Mutating a minibinder against a MobA-like protein

The target is a MobA-like NTP transferase domain-containing protein from Lachnospiraceae.

Target sequence: MAVNKIGIVVMASGWSRRFGENKLLANFQGRALISYILDTVCDKEVRESGLFDRPMVVTRYQKIEEMAMKYTVDVVAVDACFQTQSDTIKVALHSEKSQDWSGVLFITADQPLLLPSSIVEMGKKFMEHRDYIIRLATREGLGIAPNLFPISYRNSLSALTGDKGGGALVKNAQKIFLVRAKSNWEFIDIDTKEELIQLENDLKNFQNMSESKGVF

Starting binder: MKTSKDYEIYGIDEEELLKLSEDEFLENYAKKEKYFKERGASPSVLLEIAFIYYDIYKKIKKR

Structure prediction before any mutation:
């Protein structure tokens, strides 16, 4: 095994109490929110980088499974009892695919504005710093998510419980490399229907103003 | 500035756009969107471009 690739794990089994329904299936600009993440992880730029294994989608939701099957991803369908981030992490890291990974990138499916170029840059920095956690950071330098972990973290990640994700391990980590996002829009995490509607209206208004100026 | 070369992949230069009037900026976005849409850009790519422009637009509104 001359080159071990980075695993991409789309965490799509979670629960959103504040949204009042399955957030990942909510419509945004005419498409389900999860479709933006699926587009991103399957983007040509990510595939052609040569850095990443075929993305893995872990979900308990049949509708999400059906949507993901339209993409070039591996779908891991889990029981309805697999509700937490730690459950999803364990499922991914106990898979046979994960045995060959050099690192693992965990992506929550509720960051619809995450860019393919950010994933690629994180992968490139990981290849330069293979014992570092790579974190996407705001323009101001605040590391948030996603996080890319060296596979040496497998046991620590598998030991997480409840709704704890990989972020819990970052607090004590000594080797962290921050990758600056292209804009802070990449971190939008929509918690309520009202927030989704406001974001959609803001973009629609901006786009409408531009359409008026482009008519000549 | 030096932290984003992905804007160059779309031919977007933030420093140059920040020099434009609001009307000129909105015209620039409309032309950029049209250019990529006519060449078959996916909804995700068009959304990327929209957010880049919207982020810069907010800086223009604050000046």
């Amino acid at each position: 095994m001359a080159v071990n690739k980075i695993g991409i794990v789309v965490m799509a089994s979670g629960w959103s109490r504040r949204f009042g329904e399955n957030k990942l299936l909510a419509n945004f600009q005419g498409r389900a929110l999860i479709s933006y993440i699926l587009d991103t992880v399957c983007d040509k730029e990510v595939r052609e980088s040569g850095l990443f294994d075929r993305p893995m989608v872990v979900t308990r939701y049949q509708k999400i499974e059906e949507m993901a099957m339209k993409y070039t991803v591996d779908v891991v369908a889990v029981d309805a009892c697999f509700q937490t981030q730690s459950d999803t992490i364990k499922v991914a890291l106990h898979s046979e695919k994960s045995q060959d990974w050099s690192g693992v990138l965990f992506i929550t499916a509720d960051q619809p504005l995450l860019l393919p170029s950010s994933i690629v840059e994180m992968g490139k920095k990981f290849m330069e710093h293979r014992d570092y956690i790579i974190r996407l950071a705001t323009r101001e330098g605040l590391g948030i998510a996603p996080n890319l972990f060296p596979i040496s973290y497998r046991n620590s990640l598998s030991a997480l419980t409840g709704d704890k994700g990989g972020g819990a391990l970052v607090k004590n980590a000594q080797k962290i490399f921050l990758v600056r996002a292209k804009s802070n829009w990449e971190f939008i995490d929509i918690d309520t229907k009202e927030e989704l509607i406001q974001l959609e209206n803001d973009l629609k208004n901006f786009q409408n103003m531009s359409e008026s100026k482009g008519v000549f | 500035m030096k932290t984003s070369k992905d804007y160059e992949i779309y031919g977007i230069d933030e420093e140059e756009l920040l020099k434009l009037s609001e009307d000129e900026f909105l015209e620039n976005y409309a032309k950029k969107e049209k250019y990529f849409k006519e060449r078959g850009a996916s909804p995700s790519v068009l959304l990327e471009i929209a957010f880049i422009y919207y982020d810069i637009y907010k800086k223009i509104k604050k000046r």

Every structure here is predicted, and every binding outcome is computed from those structures rather than measured.

What does L26E+E27V+L47R do to the starting binder? It is predicted to bind worse. Originally, binder L26 rests against the target's F206, M209, S210 and K213, and binder L47 against target Y36 and L113, while binder E27 only grazes the surface. The variant cannot be placed reliably, but putting charges where two leucines cover largely nonpolar patches is a plausible cost.

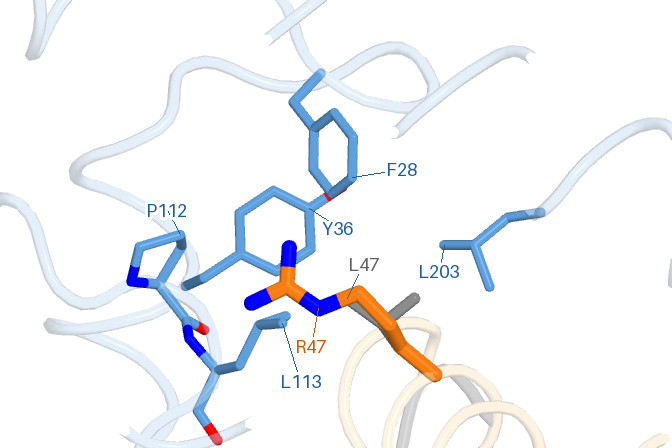
L47R is overlaid on the earlier pose, with the old side chain gray, the new one orange and target residues, including Y36 and L113, blue. Only one of the repeated predictions is pictured each time, with dashes for its possible hydrogen bonds; a bond that most other predictions lack is treated as absent in the text.

How does D6E+L26N fare? This pair is expected to hurt. In the binder's first helix, D6 forms a salt bridge with target K182 and a hydrogen bond with target S117. The new contacts are uncertain. Glutamate keeps the charge but changes the reach, while polar asparagine may be a poor substitute for leucine beside target F206 and M209.

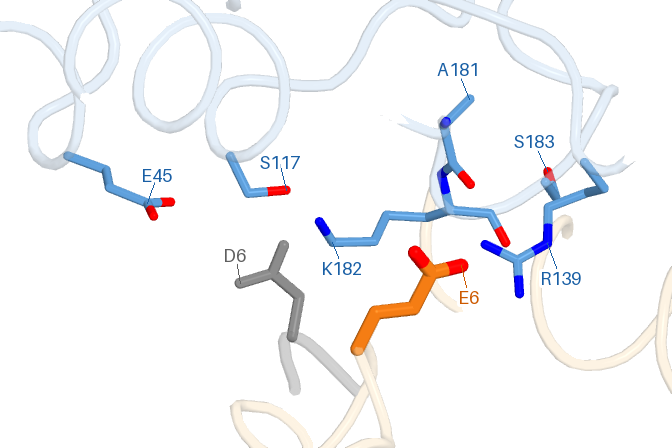
D6E is laid onto the earlier pose near target E45, S117, R139 and K182.

What about E27R+Y29R, both in the binder's third helix? Predicted binding is far worse. Binder E27 has little contact to lose, but Y29 lies against target F206, Q207 and S210 and hydrogen bonds to Q207. Losing that ring is the likelier cause, although the mutations come together and yield no trustworthy pose.

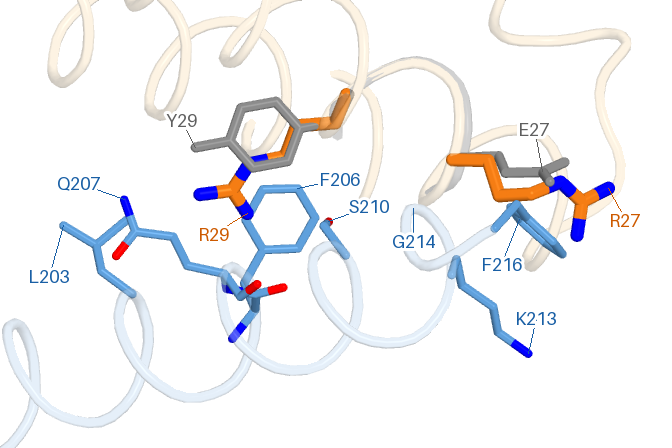
E27R+Y29R is overlaid on the earlier pose beside target F206, Q207, S210 and K213.

Does A30S+D55V make a difference? It is expected to hurt. Binder A30 sits against target S210, and D55, in the binder's fourth helix, against target W185. Valine might seem a natural partner for tryptophan, but with no dependable placement for the variant, the contacts do not explain the loss.

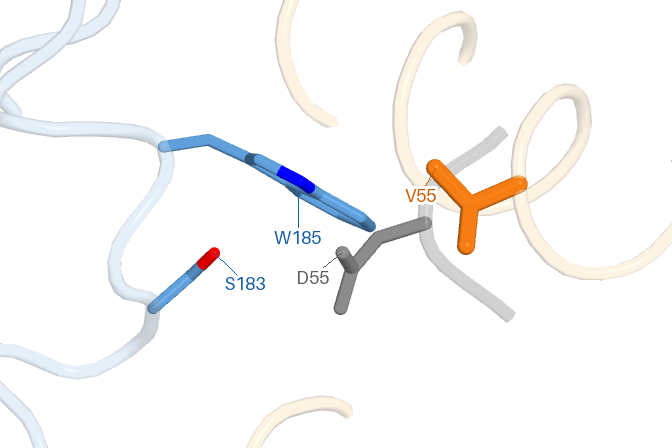
D55V is shown with target S183 and W185.

What happens with T3D+L47F? The variant is predicted to bind worse, so the starting design remains the running best. Binder T3 only brushes target R139, whereas binder L47 nestles against target Y36 and L113. Phenylalanine keeps that position nonpolar, but its broad ring may fit less well. An unresolved pose leaves this a guess.

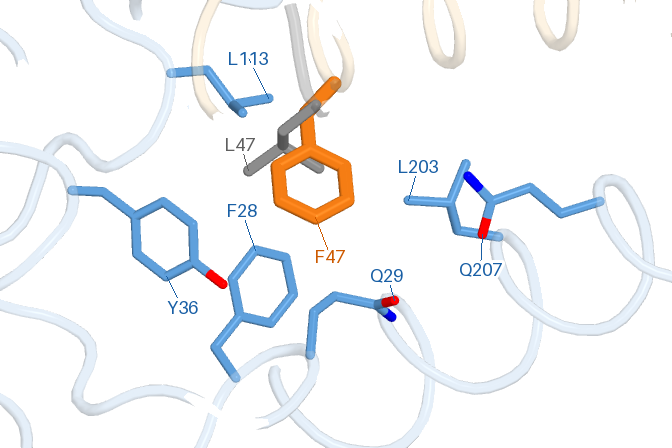
L47F appears among target F28, Q29, Y36, L113 and L203.

How does the fourth helix take S44A+F51L? The design is predicted to bind better and becomes the running best. Binder S44 hydrogen bonds to target R31 and D39, and alanine gives up those bonds to touch target L113. At binder position 51, leucine keeps the phenylalanine's contacts with target L113, W185 and L203 and adds L199. Both changes suggest a better nonpolar fit, though neither can take the credit alone.

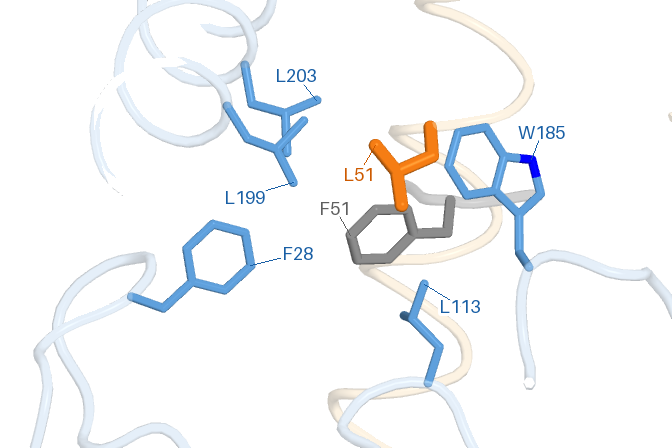
F51L is shown with target L113, W185, L199 and L203.

On that background, what does M1N+P43R+Y54V do? It is expected to hurt badly. The binder's first residue loses touch with target N184. Binder P43 lies against target R31, Y36 and D39, and arginine there gains a salt bridge to D39 but brings its positive charge close to R31. Shrinking binder Y54 to valine keeps contact with target D202 and F206 but loses L203. Elsewhere, despite some new contacts, binder Y29 parts from target Q207 and binder A44 from target L113. The salt bridge apparently cannot pay for all this.

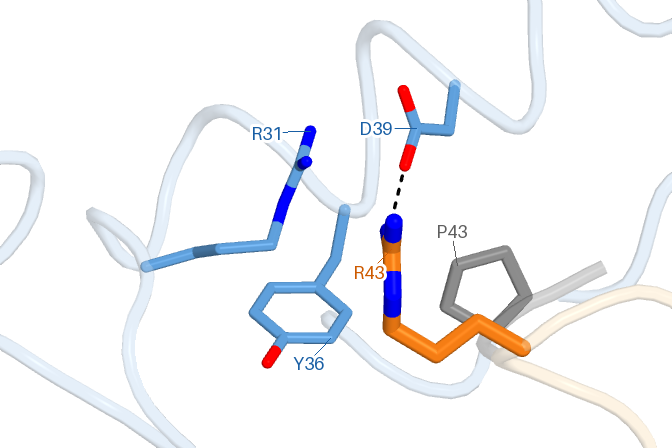
P43R is shown beside target R31, Y36 and D39.

Where does Y10F+E48T+L51M lead? These mutations are expected to help, and all are carried forward. Binder position 10 only skims target L115 with either ring. Threonine at binder position 48 loses the glutamate's hydrogen bond to target S183 but stays against W185. Binder M51 keeps target W185, L199 and L203 as neighbors and drops L113. Flexible methionine may settle more comfortably among them, but the contacts alone do not account for the gain.

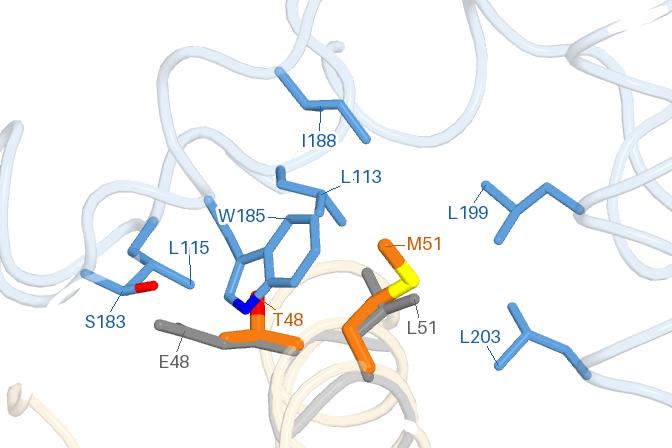
E48T+L51M appears with target S183, W185, L199 and L203.

What is the effect of Y29D+P43V? The variant is predicted to bind far worse than the running best, and its position on the target is uncertain. Aspartate is short and charged, so it probably cannot cover target F206, Q207 and S210 as binder Y29 does. Replacing the binder's rigid P43, which leans on target R31, Y36 and D39, may add to the damage.

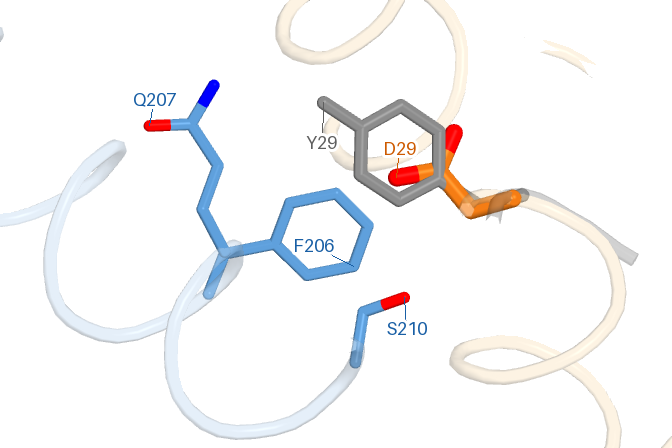
Y29D is laid onto the earlier pose next to target F206, Q207 and S210.

How about M51L+Y54F? The pair is expected to hurt. Back at binder position 51, leucine touches target W185 and L203 but this time misses L199. Without its hydroxyl, the binder's ring at 54 still meets target D202 and F206 but loses L203. Binder L26 also gives up its contact with target M209 and its backbone hydrogen bond to S210. Even conservative swaps seem able to loosen this interface.

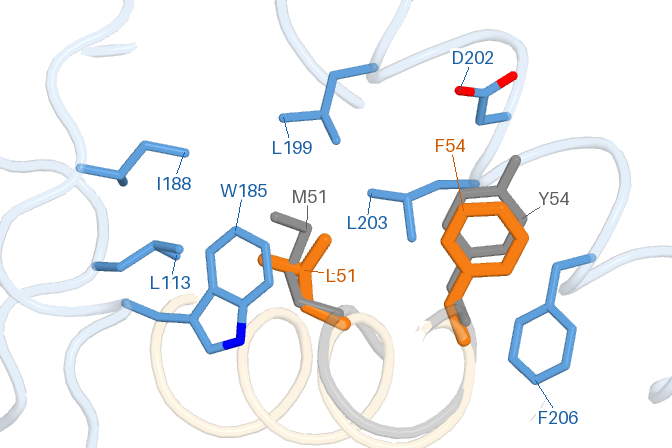
M51L+Y54F is shown among target W185, L199, D202, L203 and F206.

What comes of E22Q+L47Y? Predicted binding is much worse. Binder position 22 makes no lasting contact either way. Binder L47 touches target F28, Y36 and L113, while tyrosine leaves Y36 and reaches Q29 and L203 as well as F28 and L113. A wider reach need not mean a better fit, and together with the earlier phenylalanine, this suggests that the site prefers leucine's shape to a ring.

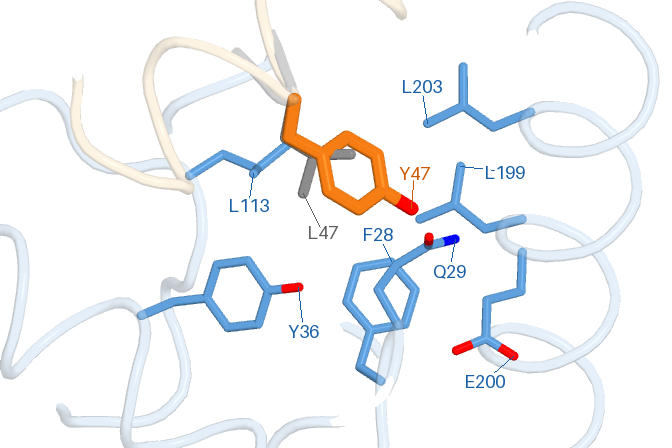
L47Y appears with target F28, Q29, Y36, L113 and L203.

And L47G+I52Q+D55N? This set is expected to hurt greatly, and no reliable pose emerges. Binder I52 and D55 only graze target W185 in the running best, so suspicion falls on L47G. Glycine removes the side chain that meets target F28, Y36 and L113, and it also tends to destabilize helices.

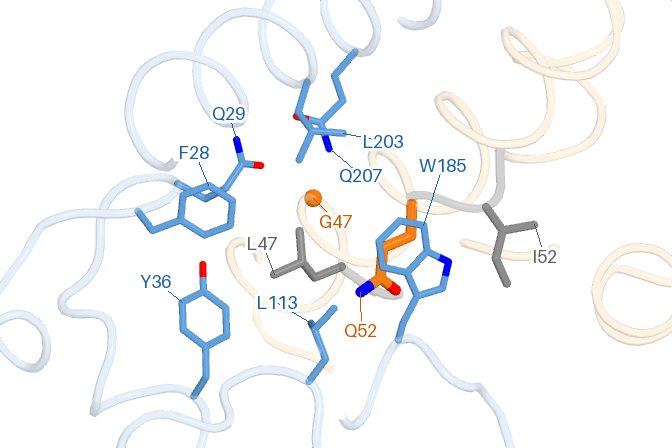
L47G+I52Q is overlaid on the earlier pose near target F28, Y36, L113 and W185.

How does the design respond to A44E+I52T? It is predicted to bind far worse. Binder position 52 stays at the fringe of target W185. At binder position 44, the alanine's contact with target L113 gives way to a negative charge near target D39. The binder shifts, and its P43 loses touch with D39. Repulsion between the two acids is a reasonable explanation.

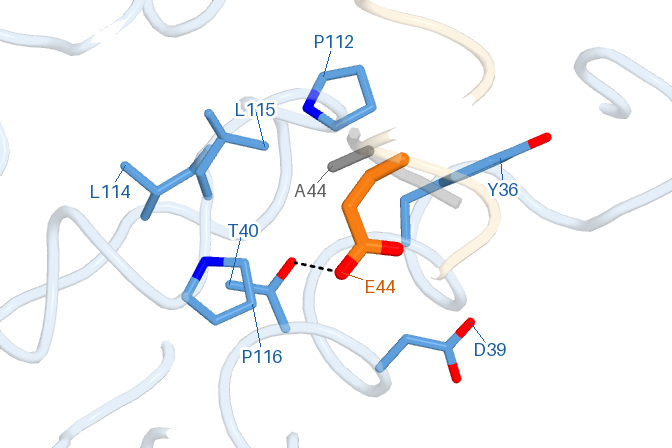
A44E is shown near target Y36, D39, T40 and P112.

What does Y29N+Y57M bring? The mutations are expected to hurt. Asparagine at binder position 29 still touches target F206 and hydrogen bonds to S210, but loses the tyrosine's hold on Q207. Methionine at binder position 57 keeps target F206 and loses M209. The two rings probably cover this target helix more fully than their replacements do.

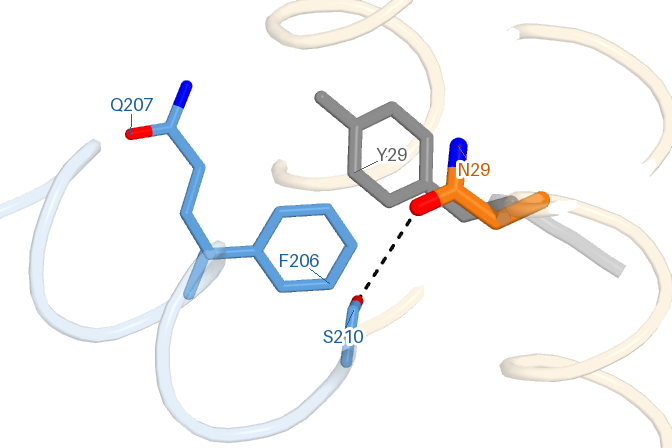
Y29N is shown with target F206, Q207 and S210.

What follows from I9S+F25L? The variant is predicted to bind better and becomes the running best. Serine at binder position 9 touches target K182, as isoleucine does, while leucine at binder position 25 gives up the phenylalanine's contact with target F206. The gains appear elsewhere, with binder Y7 now meeting target S183 and binder F10 meeting target L115 and K182. The first helix may be settling closer, though either mutation could be responsible.

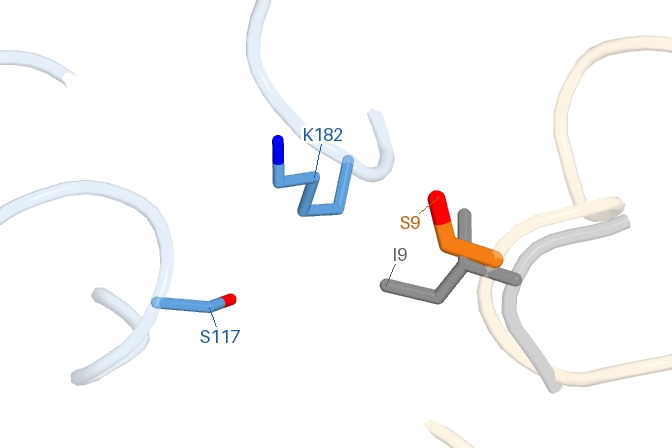
I9S appears beside target S117 and K182.

How does V45P+I52L turn out? It is expected to hurt severely, leaving the running best unchanged. Binder position 52 still just brushes target W185, and binder position 45 loses its faint contact with target L115. The pose moves, and although binder D6 and Y7 gain hydrogen bonds, binder S9 leaves target K182 and binder F10 leaves target L115. Proline may distort the start of the fourth helix and so change how the whole binder sits.

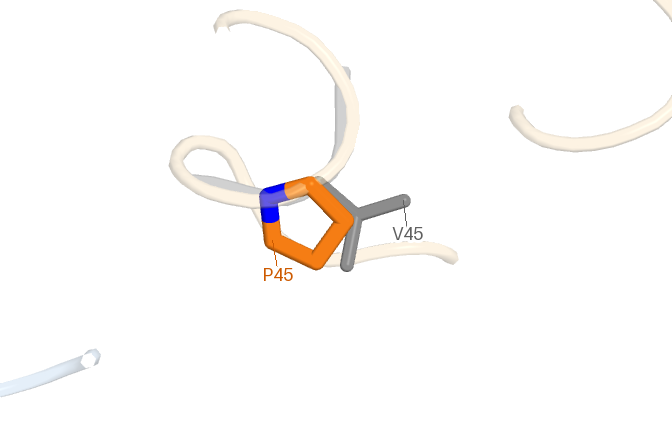
V45P is shown with the old binder laid onto the new pose.

The best design overall carries I9S+Y10F+F25L+S44A+E48T+F51M. It is predicted to bind far better than the start, with a confidently modelled interface.

Final binder: MKTSKDYESFGIDEEELLKLSEDELLENYAKKEKYFKERGASPAVLLTIAMIYYDIYKKIKKR

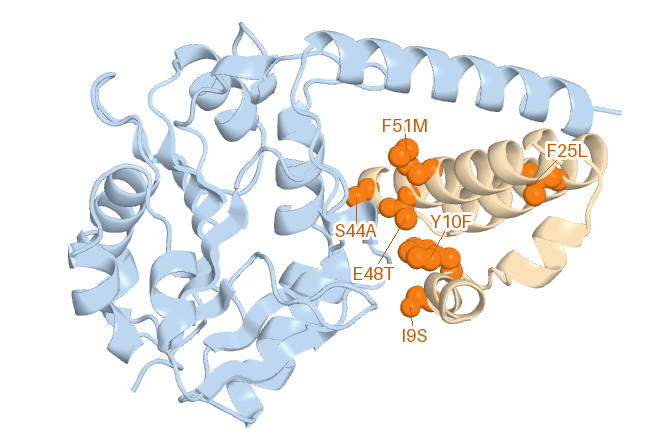
The final complex shows the target in pale blue and the binder in pale orange, with side chains that differ from the start as orange spheres.

For this target, the predictions favor a mostly nonpolar fourth helix with well-fitted side chains. That means binder P43 against target R31, Y36 and D39, a small alanine at binder position 44 beside target L113, leucine at binder position 47 against target F28, Y36 and L113, and methionine at binder position 51 among target W185, L199 and L203. Around target F206, they favor keeping binder L26, Y29, Y53, Y54 and Y57, with Y29 hydrogen bonding to target Q207 and Y54 to target D202, although Y53 is never varied. At the edges, the binder's first helix lies against target L115, K182 and S183, and binder D6 and D23 form salt bridges with target R139 and K213, respectively.

The predictions disfavor polar replacements for binder L26, loss of the interface tyrosines at 29, 54 and 57, a ring, charge or glycine at 47, proline at 45, and an acid at 44 facing target D39. Because every trial combines mutations, these preferences for single positions remain inferences.